# Designing a nanobody against a carboxymuconolactone decarboxylase-like protein

The target is a carboxymuconolactone decarboxylase-like domain-containing protein from the bacterial candidate phyla, possibly represented here by a single domain. Its binding site is mostly helical, with the hydrophobic Trp, Phe, Met and Val side chains bordered by lysines and glutamines.

Target sequence: MASIPPLVHLVTDDEVKGQARALFEQMKKATGKVPKWMRVMANCEDVLIGFFTMFKAIMDDAPVDKLLKWRIALKISDLNKCEFCVSVAKQQLKMFGLSNEEIEDIESQSLSEKEKIALEYAIASTKHAYNIDPKIMEKMKEYYADEQIVEISSVVGLFNFINRFNDSLGVLPDQ

Starting nanobody: QVQLQESGGGLVQAGGSLRLSCAASGNIDDDGFAGWYRQAPGKEREFVAAIGLFGLLYYADSVKGRFTISRDNAKNTVYLQMNSLKPEDTAVYYCASGGGEYWGQGTQVTVSS

Predicted structure:
Amino acid sequence: MASIPPLVHLVTDDEVKGQARALFEQMKKATGKVPKWMRVMANCEDVLIGFFTMFKAIMDDAPVDKLLKWRIALKISDLNKCEFCVSVAKQQLKMFGLSNEEIEDIESQSLSEKEKIALEYAIASTKHAYNIDPKIMEKMKEYYADEQIVEISSVVGLFNFINRFNDSLGVLPDQ
Amino acid sequence: QVQLQESGGGLVQAGGSLRLSCAASGNIDDDGFAGWYRQAPGKEREFVAAIGLFGLLYYADSVKGRFTISRDNAKNTVYLQMNSLKPEDTAVYYCASGGGEYWGQGTQVTVSS
């Protein structure tokens, strides 16, 4: 099956201006390329700028461990069937040293109870945030401080945003 | 097929500096670079530093503030600047891509006390 082209124009290096251009240049310096999702989002430059600020604030090293945050990202993306986001999250976890076997078992028995409850919360928050089982909420408060709960909830919101954005606009795994 | 080649290792005194290079070859659009890892004799390989897919920089706690990862697009090369080296940094350093699917052959770094 051939890939579906993006619904909107892919903003080129010559078209991008201002702060969005600075972000394109930063990404090229950091990773060597400007990925398709950035070119799509750059059609609304303020959205791109705000997204980068929020993404960095949520996914940078912080009180919640970066491996846990990317495990949450993977699980949510799998639930939402966002193939692009699944691929990105798997690659990120491999970069941190997880084996293919560890990544394929994202709810693995090797996870601590603290990590398991965060994943359970992320699943519930993705499926029915309006009615999360009180037992899950109680366990979250038992294992995590308020700041960490907000951080975990923010990862959930962020990846639900990213999953919907990429899929509905036809942003597929990059080449 | 990405081929990765590390260079820049060697013997250095504690407190010294080294700059490692990882040159990529093959026809791959930047997705072939992940970061730096190291393995000391008799120990498991450990994560050192990476440039994430969203451009965020990640460092192991043991090297944070001393090591800097960077990339030179023109040379298709990823660097690891290692400052304030300690004997415990002694290891074979590997660059890798794809979360560990592609590896270089490694370069030895030895830090004498």

Every structure and binding outcome here is computed, and nothing has been measured. Numbering is sequential along each chain, with no antibody scheme. Substitutions are always in the binder, and each candidate is made from the best design so far.

## Candidate 1

Would Leu53Ile with Gly99Asn outcompete the starting design? Plausibly not; their predicted binding is about even.

In CDR2, Ile53 keeps leucine's contact with target Val88 and its backbone hydrogen bond to Gln92, while its packing shifts from Gln91 to Gln92. In CDR3, Asn99 only grazes target Lys94. Binder Asp31 gains a hydrogen bond to target Gln91, with no evident net benefit, so the starting design stays.

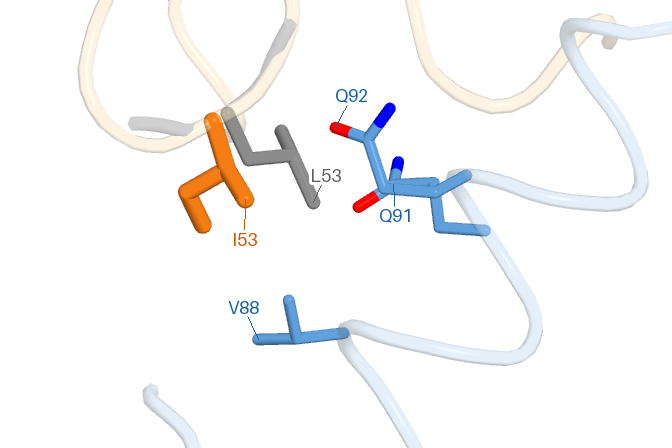
Leu53Ile beside target Val88, Gln91 and Gln92, with the old side chain gray, the new one orange and target residues blue. Each close-up shows one of several predicted models, with close polar atoms joined by dashes; the text follows the consensus of the predictions, so the two can differ.

## Candidate 2

How do Gly55Asn and Tyr58Arg affect binding strength? Predicted strength decreases.

The candidate has no reliable docked position, so only the old CDR2 contacts offer clues. Gly55 lies near target Met27, Ala30 and Thr31, where a side chain may not fit. Tyr58 rests against target Lys66 and Phe96, and arginine would replace its ring with a positive charge near that lysine. Either could be responsible.

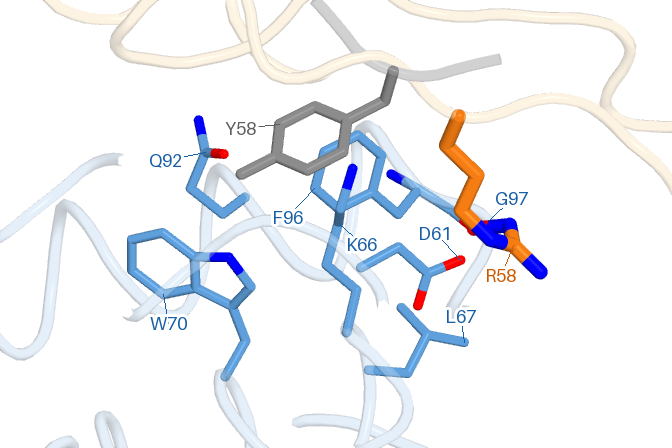
Tyr58Arg with target Lys66, Trp70 and Phe96.

## Candidate 3

Do Asp30Glu and Gly98Asn help, hurt or make no difference? The pair is predicted to be neutral.

In CDR1, Asp30 leans on target Lys33, whereas Glu30 keeps the negative charge and hydrogen-bonds to that residue through the backbone. In CDR3, Asn98 loses glycine's faint contact with target Gln91. These look like peripheral adjustments, and neither is kept.

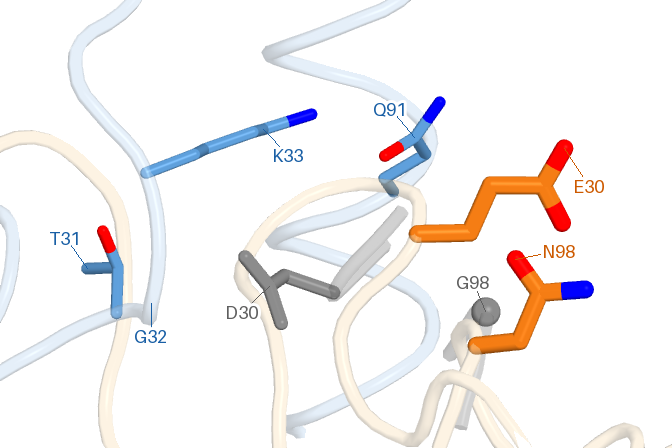
Asp30Glu and Gly98Asn with target Lys33 and Gln91.

## Candidate 4

Briefly, what do Gly52His and Leu56Gln do to binding? They are predicted to impair it severely.

No convincing complex emerges. Gly52 in CDR2 sits close to target Thr31, Gln92 and Met95, possibly leaving no room for histidine. Leu56 covers target Phe55, Lys56 and Met59, a largely nonpolar surface that should suit a polar amide less well.

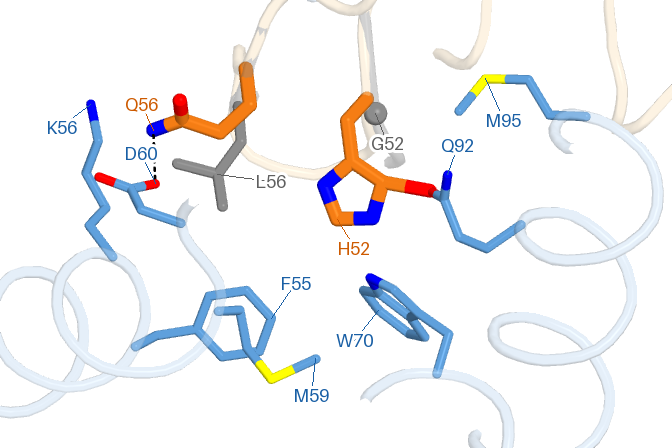
Leu56Gln and Gly52His with target Phe55, Met59, Gln92 and Met95.

## Candidate 5

Is Phe54Ile with Tyr58Trp and Gly99Arg an upgrade? No, it is a predicted downgrade.

Its placement is uncertain. Isoleucine removes the ring that Phe54 sets against target Trp37, Phe55, Trp70 and Val88. Tryptophan adds bulk where Tyr58 meets target Lys66 and Phe96, and Arg99 brings positive charge near target Lys94. The three effects cannot be separated.

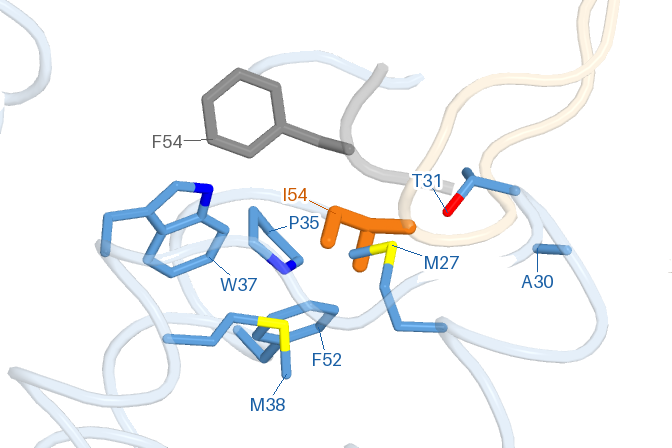
Phe54Ile, with the variant laid onto the earlier design's pose, near target Met27, Trp37 and Phe52.

## Candidate 6

Would Ile51Met with Tyr58Phe and Gly100Asp beat the best design so far? No, it is predicted to lose by a wide margin.

The modelling cannot place it with confidence. Ile51 in CDR2 touches target Ala30, and methionine is longer and more flexible. Phe58 keeps tyrosine's ring but lacks its hydroxyl, while Asp100 puts a charge in CDR3 near target Lys94. The old contacts do not explain so large a loss.

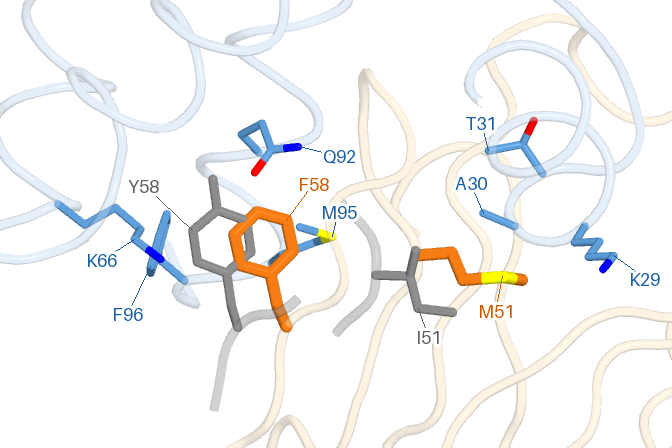
Tyr58Phe and Ile51Met with target Ala30, Lys66 and Phe96.

## Candidate 7

What is the impact of Leu53Phe and Phe54Leu on binding strength? Predicted strength increases.

The ring moves one position along CDR2. Phe53 takes over Phe54's contacts with target Trp37, Phe55, Trp70 and Val88, also reaches Phe84, and preserves the backbone hydrogen bond to Gln92. Leu54 settles against target Met27, Trp37, Phe52 and Phe55. Together they appear to fill this hydrophobic pocket more fully. Binder Asn73 also gains a hydrogen bond to the backbone of target Lys29. Both substitutions are carried forward.

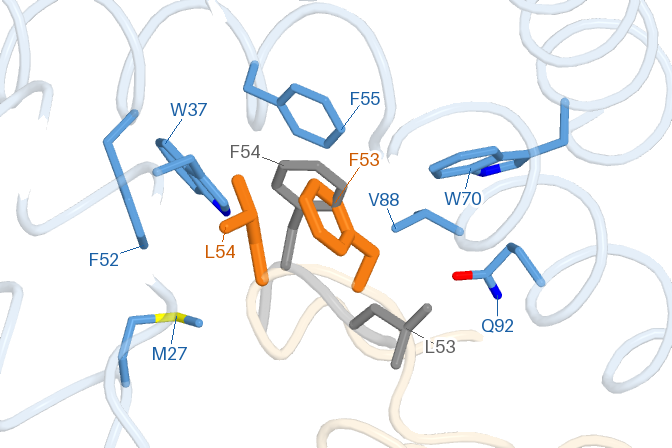
Phe54Leu and Leu53Phe with target Met27, Trp37, Phe52, Phe55 and Trp70.

## Candidate 8

How do Phe33Met, Ala34Val and Tyr59Asp rate: helpful, harmful or neutral? Neutral, by prediction.

In CDR1, Met33 retains phenylalanine's contacts with target Gln91 and Met95 but not Gln92, suggesting that a ring is dispensable here. Val34 and Asp59, like their predecessors, only brush the target. Binder Asp31 loses a salt bridge to target Lys33, and Leu56 and Tyr58 lose contacts with target Met59, at no evident net cost. Nothing is kept.

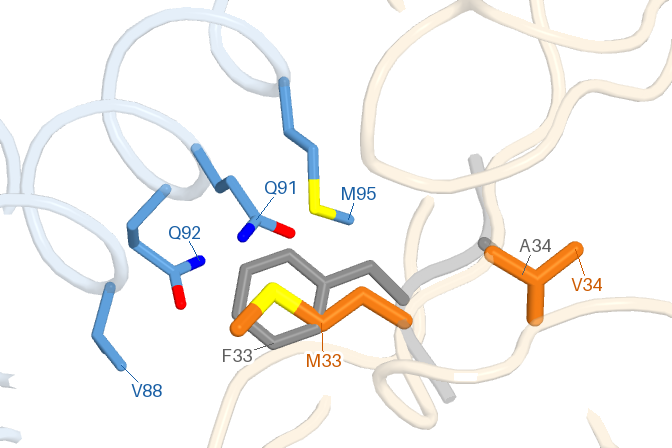
Phe33Met and Ala34Val with target Gln91, Gln92 and Met95.

## Candidate 9

In short, what do Asp30Ser and Phe53Ser mean for binding? They are expected to impair it greatly.

No dependable binding arrangement is found. Asp30 now only skims target Gln91, whereas Phe53 is surrounded by the target's aromatic residues. A small, polar serine would leave that pocket underfilled, making position 53 the likelier cause.

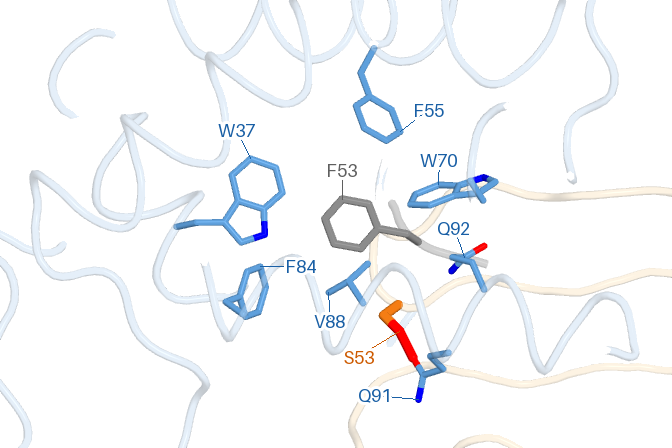
Phe53Ser with target Trp37, Phe55, Trp70, Phe84 and Val88.

## Candidate 10

Is Phe53Gly with Leu56Trp an upgrade? No, the prediction is a steep downgrade.

This candidate also fails to dock convincingly. Glycine removes the pocket-filling side chain altogether, and tryptophan may crowd Leu56's place beside target Phe55, Lys56 and Met59. Extra bulk there apparently cannot replace the ring at 53.

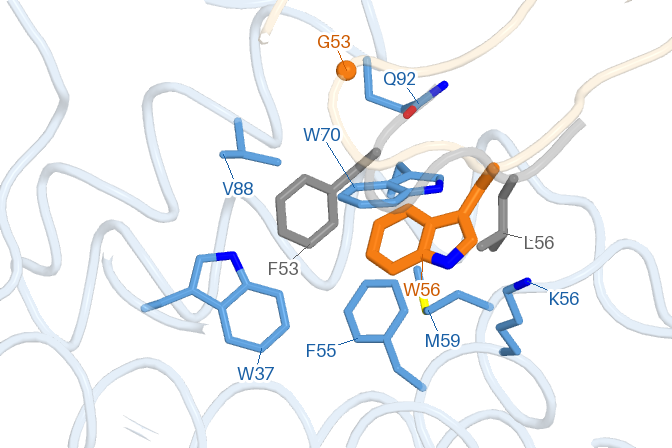
Phe53Gly and Leu56Trp, with the variant laid onto the earlier design's pose, near target Trp37, Phe55, Met59 and Trp70.

## Candidate 11

Would Phe33Leu with Gly100Val outcompete the best design so far? Yes, the prediction says it would.

Leu33 holds the contacts with target Gln91 and Met95 and gives up Gln92. Val100 lightly touches target Lys94 and Met95, where glycine had no consistent contact. Binder Gly32 also gains a backbone-to-backbone hydrogen bond with target Thr31. The smaller leucine may let CDR1 sit better, and valine may add nonpolar contact, but the credit cannot be divided. Both are kept.

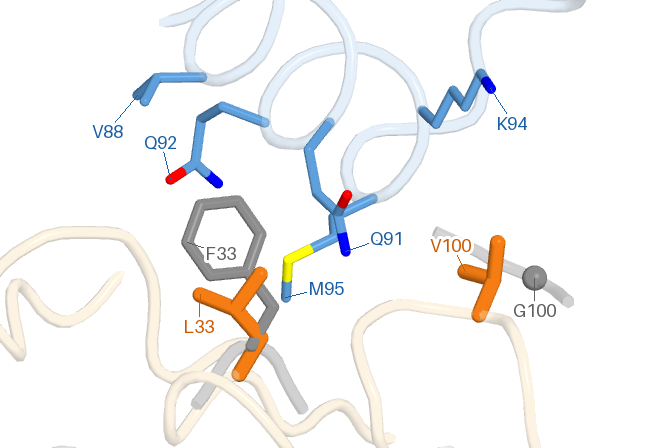
Phe33Leu and Gly100Val with target Gln91, Lys94 and Met95.

## Candidate 12

How does binding strength respond to Ala50Leu and Leu57Trp? It is predicted to decrease.

In CDR2, Leu50 presses against target Met95 and Phe96, where alanine only grazed Met95, while Trp57 loses leucine's slight contact with target Asp60. Binder Gly32 loses its hydrogen bond, and binder Asp61 approaches the like-charged target Asp61. The added bulk may shift the nanobody enough to outweigh the new packing.

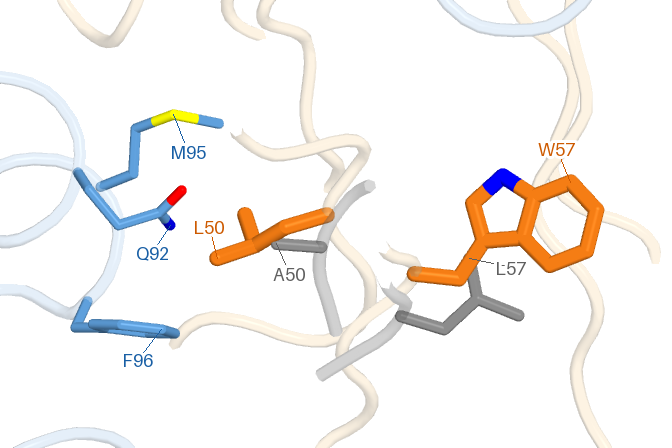
Ala50Leu and Leu57Trp with target Gln92, Met95 and Phe96.

## Candidate 13

Do Leu57Pro, Gly99Ala and Glu101Arg help, hurt or leave binding alone? They are predicted to help.

Ala99 rests against target Gln91, which glycine only brushed, and binder Tyr58 gains contact with target Gln92. Neither Pro57 nor Arg101 touches the target consistently, so any contribution is probably indirect, such as proline stiffening CDR2. The two Asp61 residues come close here too, so that repulsion appears tolerable. All three substitutions are carried forward.

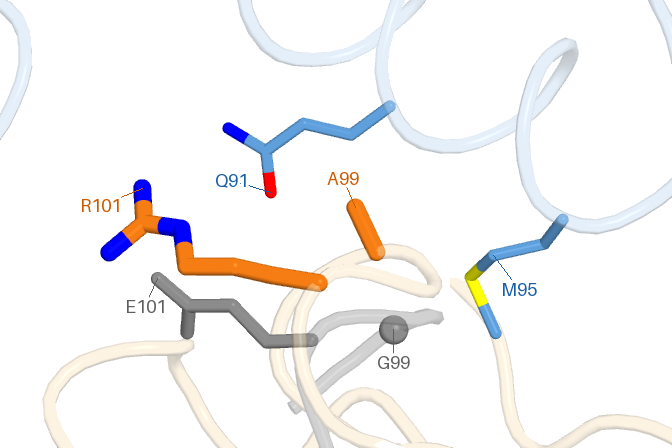
Gly99Ala and Glu101Arg with target Gln91 and Met95.

## Candidate 14

Briefly, how do Leu33Phe and Ala34Thr affect binding? They are predicted to impair it.

Phe33 touches the same target residues as leucine, Gln91 and Met95, while Thr34 loses alanine's light contact with Met95. Binder Asp31 loses its salt bridge to target Lys33, and Tyr58 its contact with target Gln92. The larger ring may disturb its neighbors, although threonine could share the blame.

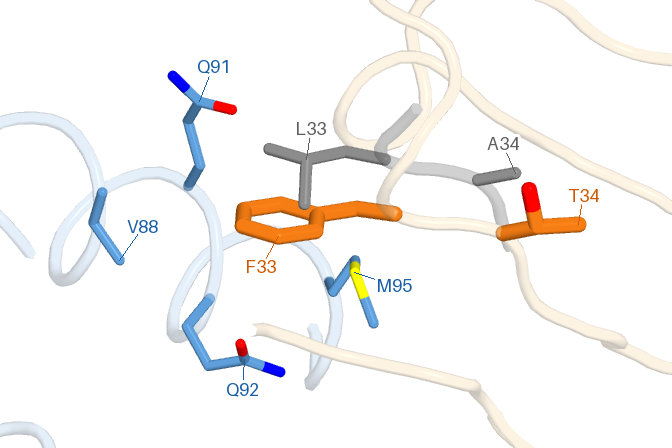
Leu33Phe and Ala34Thr with target Val88, Gln91 and Met95.

## Candidate 15

Is Gly32Glu with Leu33Phe and Ala34Thr an upgrade? No, it is a downgrade in predicted binding.

Gly32 only skims target Thr31, whereas Glu32 forms a salt bridge with target Lys33, and Phe33 adds contact with Gln92. However, the same Asp31 and Tyr58 contacts disappear as in the previous candidate. The new salt bridge seems merely to replace the old one, and it does not rescue the other two substitutions.

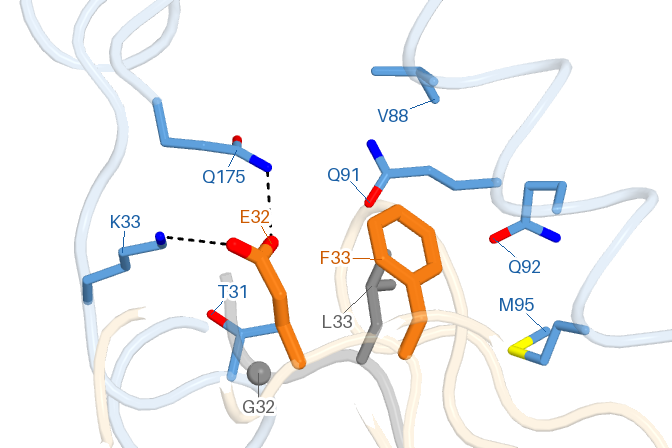
Leu33Phe and Gly32Glu with target Thr31, Lys33, Gln91 and Met95.

## Candidate 16

Would Leu33Phe with Val100Gly beat the best design so far? No, it is expected to lose.

This reverses candidate 11. Phe33 again meets target Gln91 and Met95, but Gly100 gives up valine's packing against target Lys94. Added contacts from binder Tyr37 and Leu56 do not compensate. Phe33 is common to all three attempts to replace Leu33, which suggests that leucine fits better, though it is never changed alone.

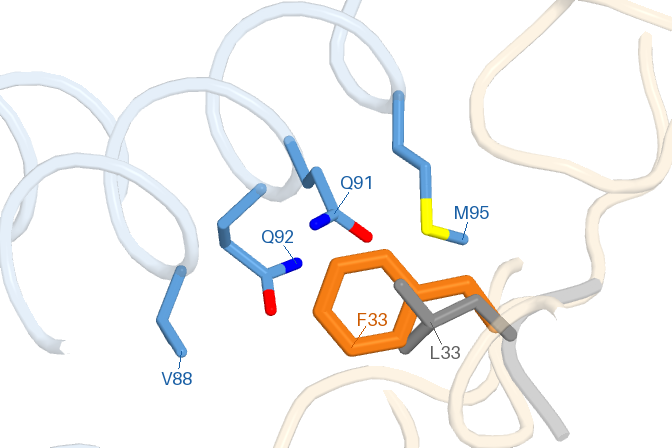
Leu33Phe with target Val88, Gln91, Gln92 and Met95.

## What the target wants from a binder

The best design overall is candidate 13, carrying Phe33Leu, Leu53Phe, Phe54Leu, Leu57Pro, Gly99Ala, Gly100Val and Glu101Arg. Its predicted binding is far better than the starting design's, with moderate confidence in the modelled interface.

Final nanobody: QVQLQESGGGLVQAGGSLRLSCAASGNIDDDGLAGWYRQAPGKEREFVAAIGFLGLPYYADSVKGRFTISRDNAKNTVYLQMNSLKPEDTAVYYCASGAVRYWGQGTQVTVSS

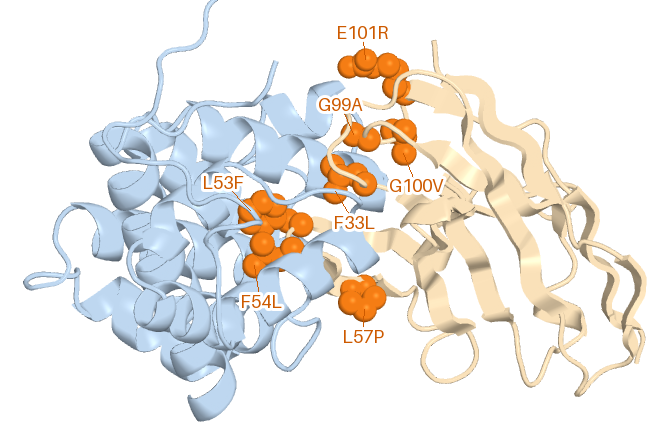
The whole final complex, with the target pale blue, the binder pale orange and side chains that differ from the start shown as orange spheres.

The predictions favor a hydrophobic CDR2 at the center: an aromatic Phe53 against target Trp37, Phe55, Trp70 and Val88, an aliphatic Leu54 reaching Met27 and Phe52, and Leu56 against Met59. They also favor keeping Tyr58, which lies against target Lys66, Gln92 and Phe96 and hydrogen-bonds to Trp70 and the Met59 backbone. Every candidate replacing it fares worse, though always with other substitutions.

Along the target helix bearing Gln91, Lys94 and Met95, the predictions favor modest nonpolar side chains: Leu33, Ala99 and Val100. Framework Tyr37 hydrogen-bonds to the target's Met95 backbone, and Phe47 contacts its Phe96. At the rim, binder Asp31 pairs with target Lys33, and binder Lys64 with target Asp61.

The combinations tried argue against small or polar residues at binder position 53, side chains on Gly52 or Gly55, and extra bulk at 33, 50 or 56. Above all, the predictions favor a well-filled aromatic pocket with close-fitting side chains around it.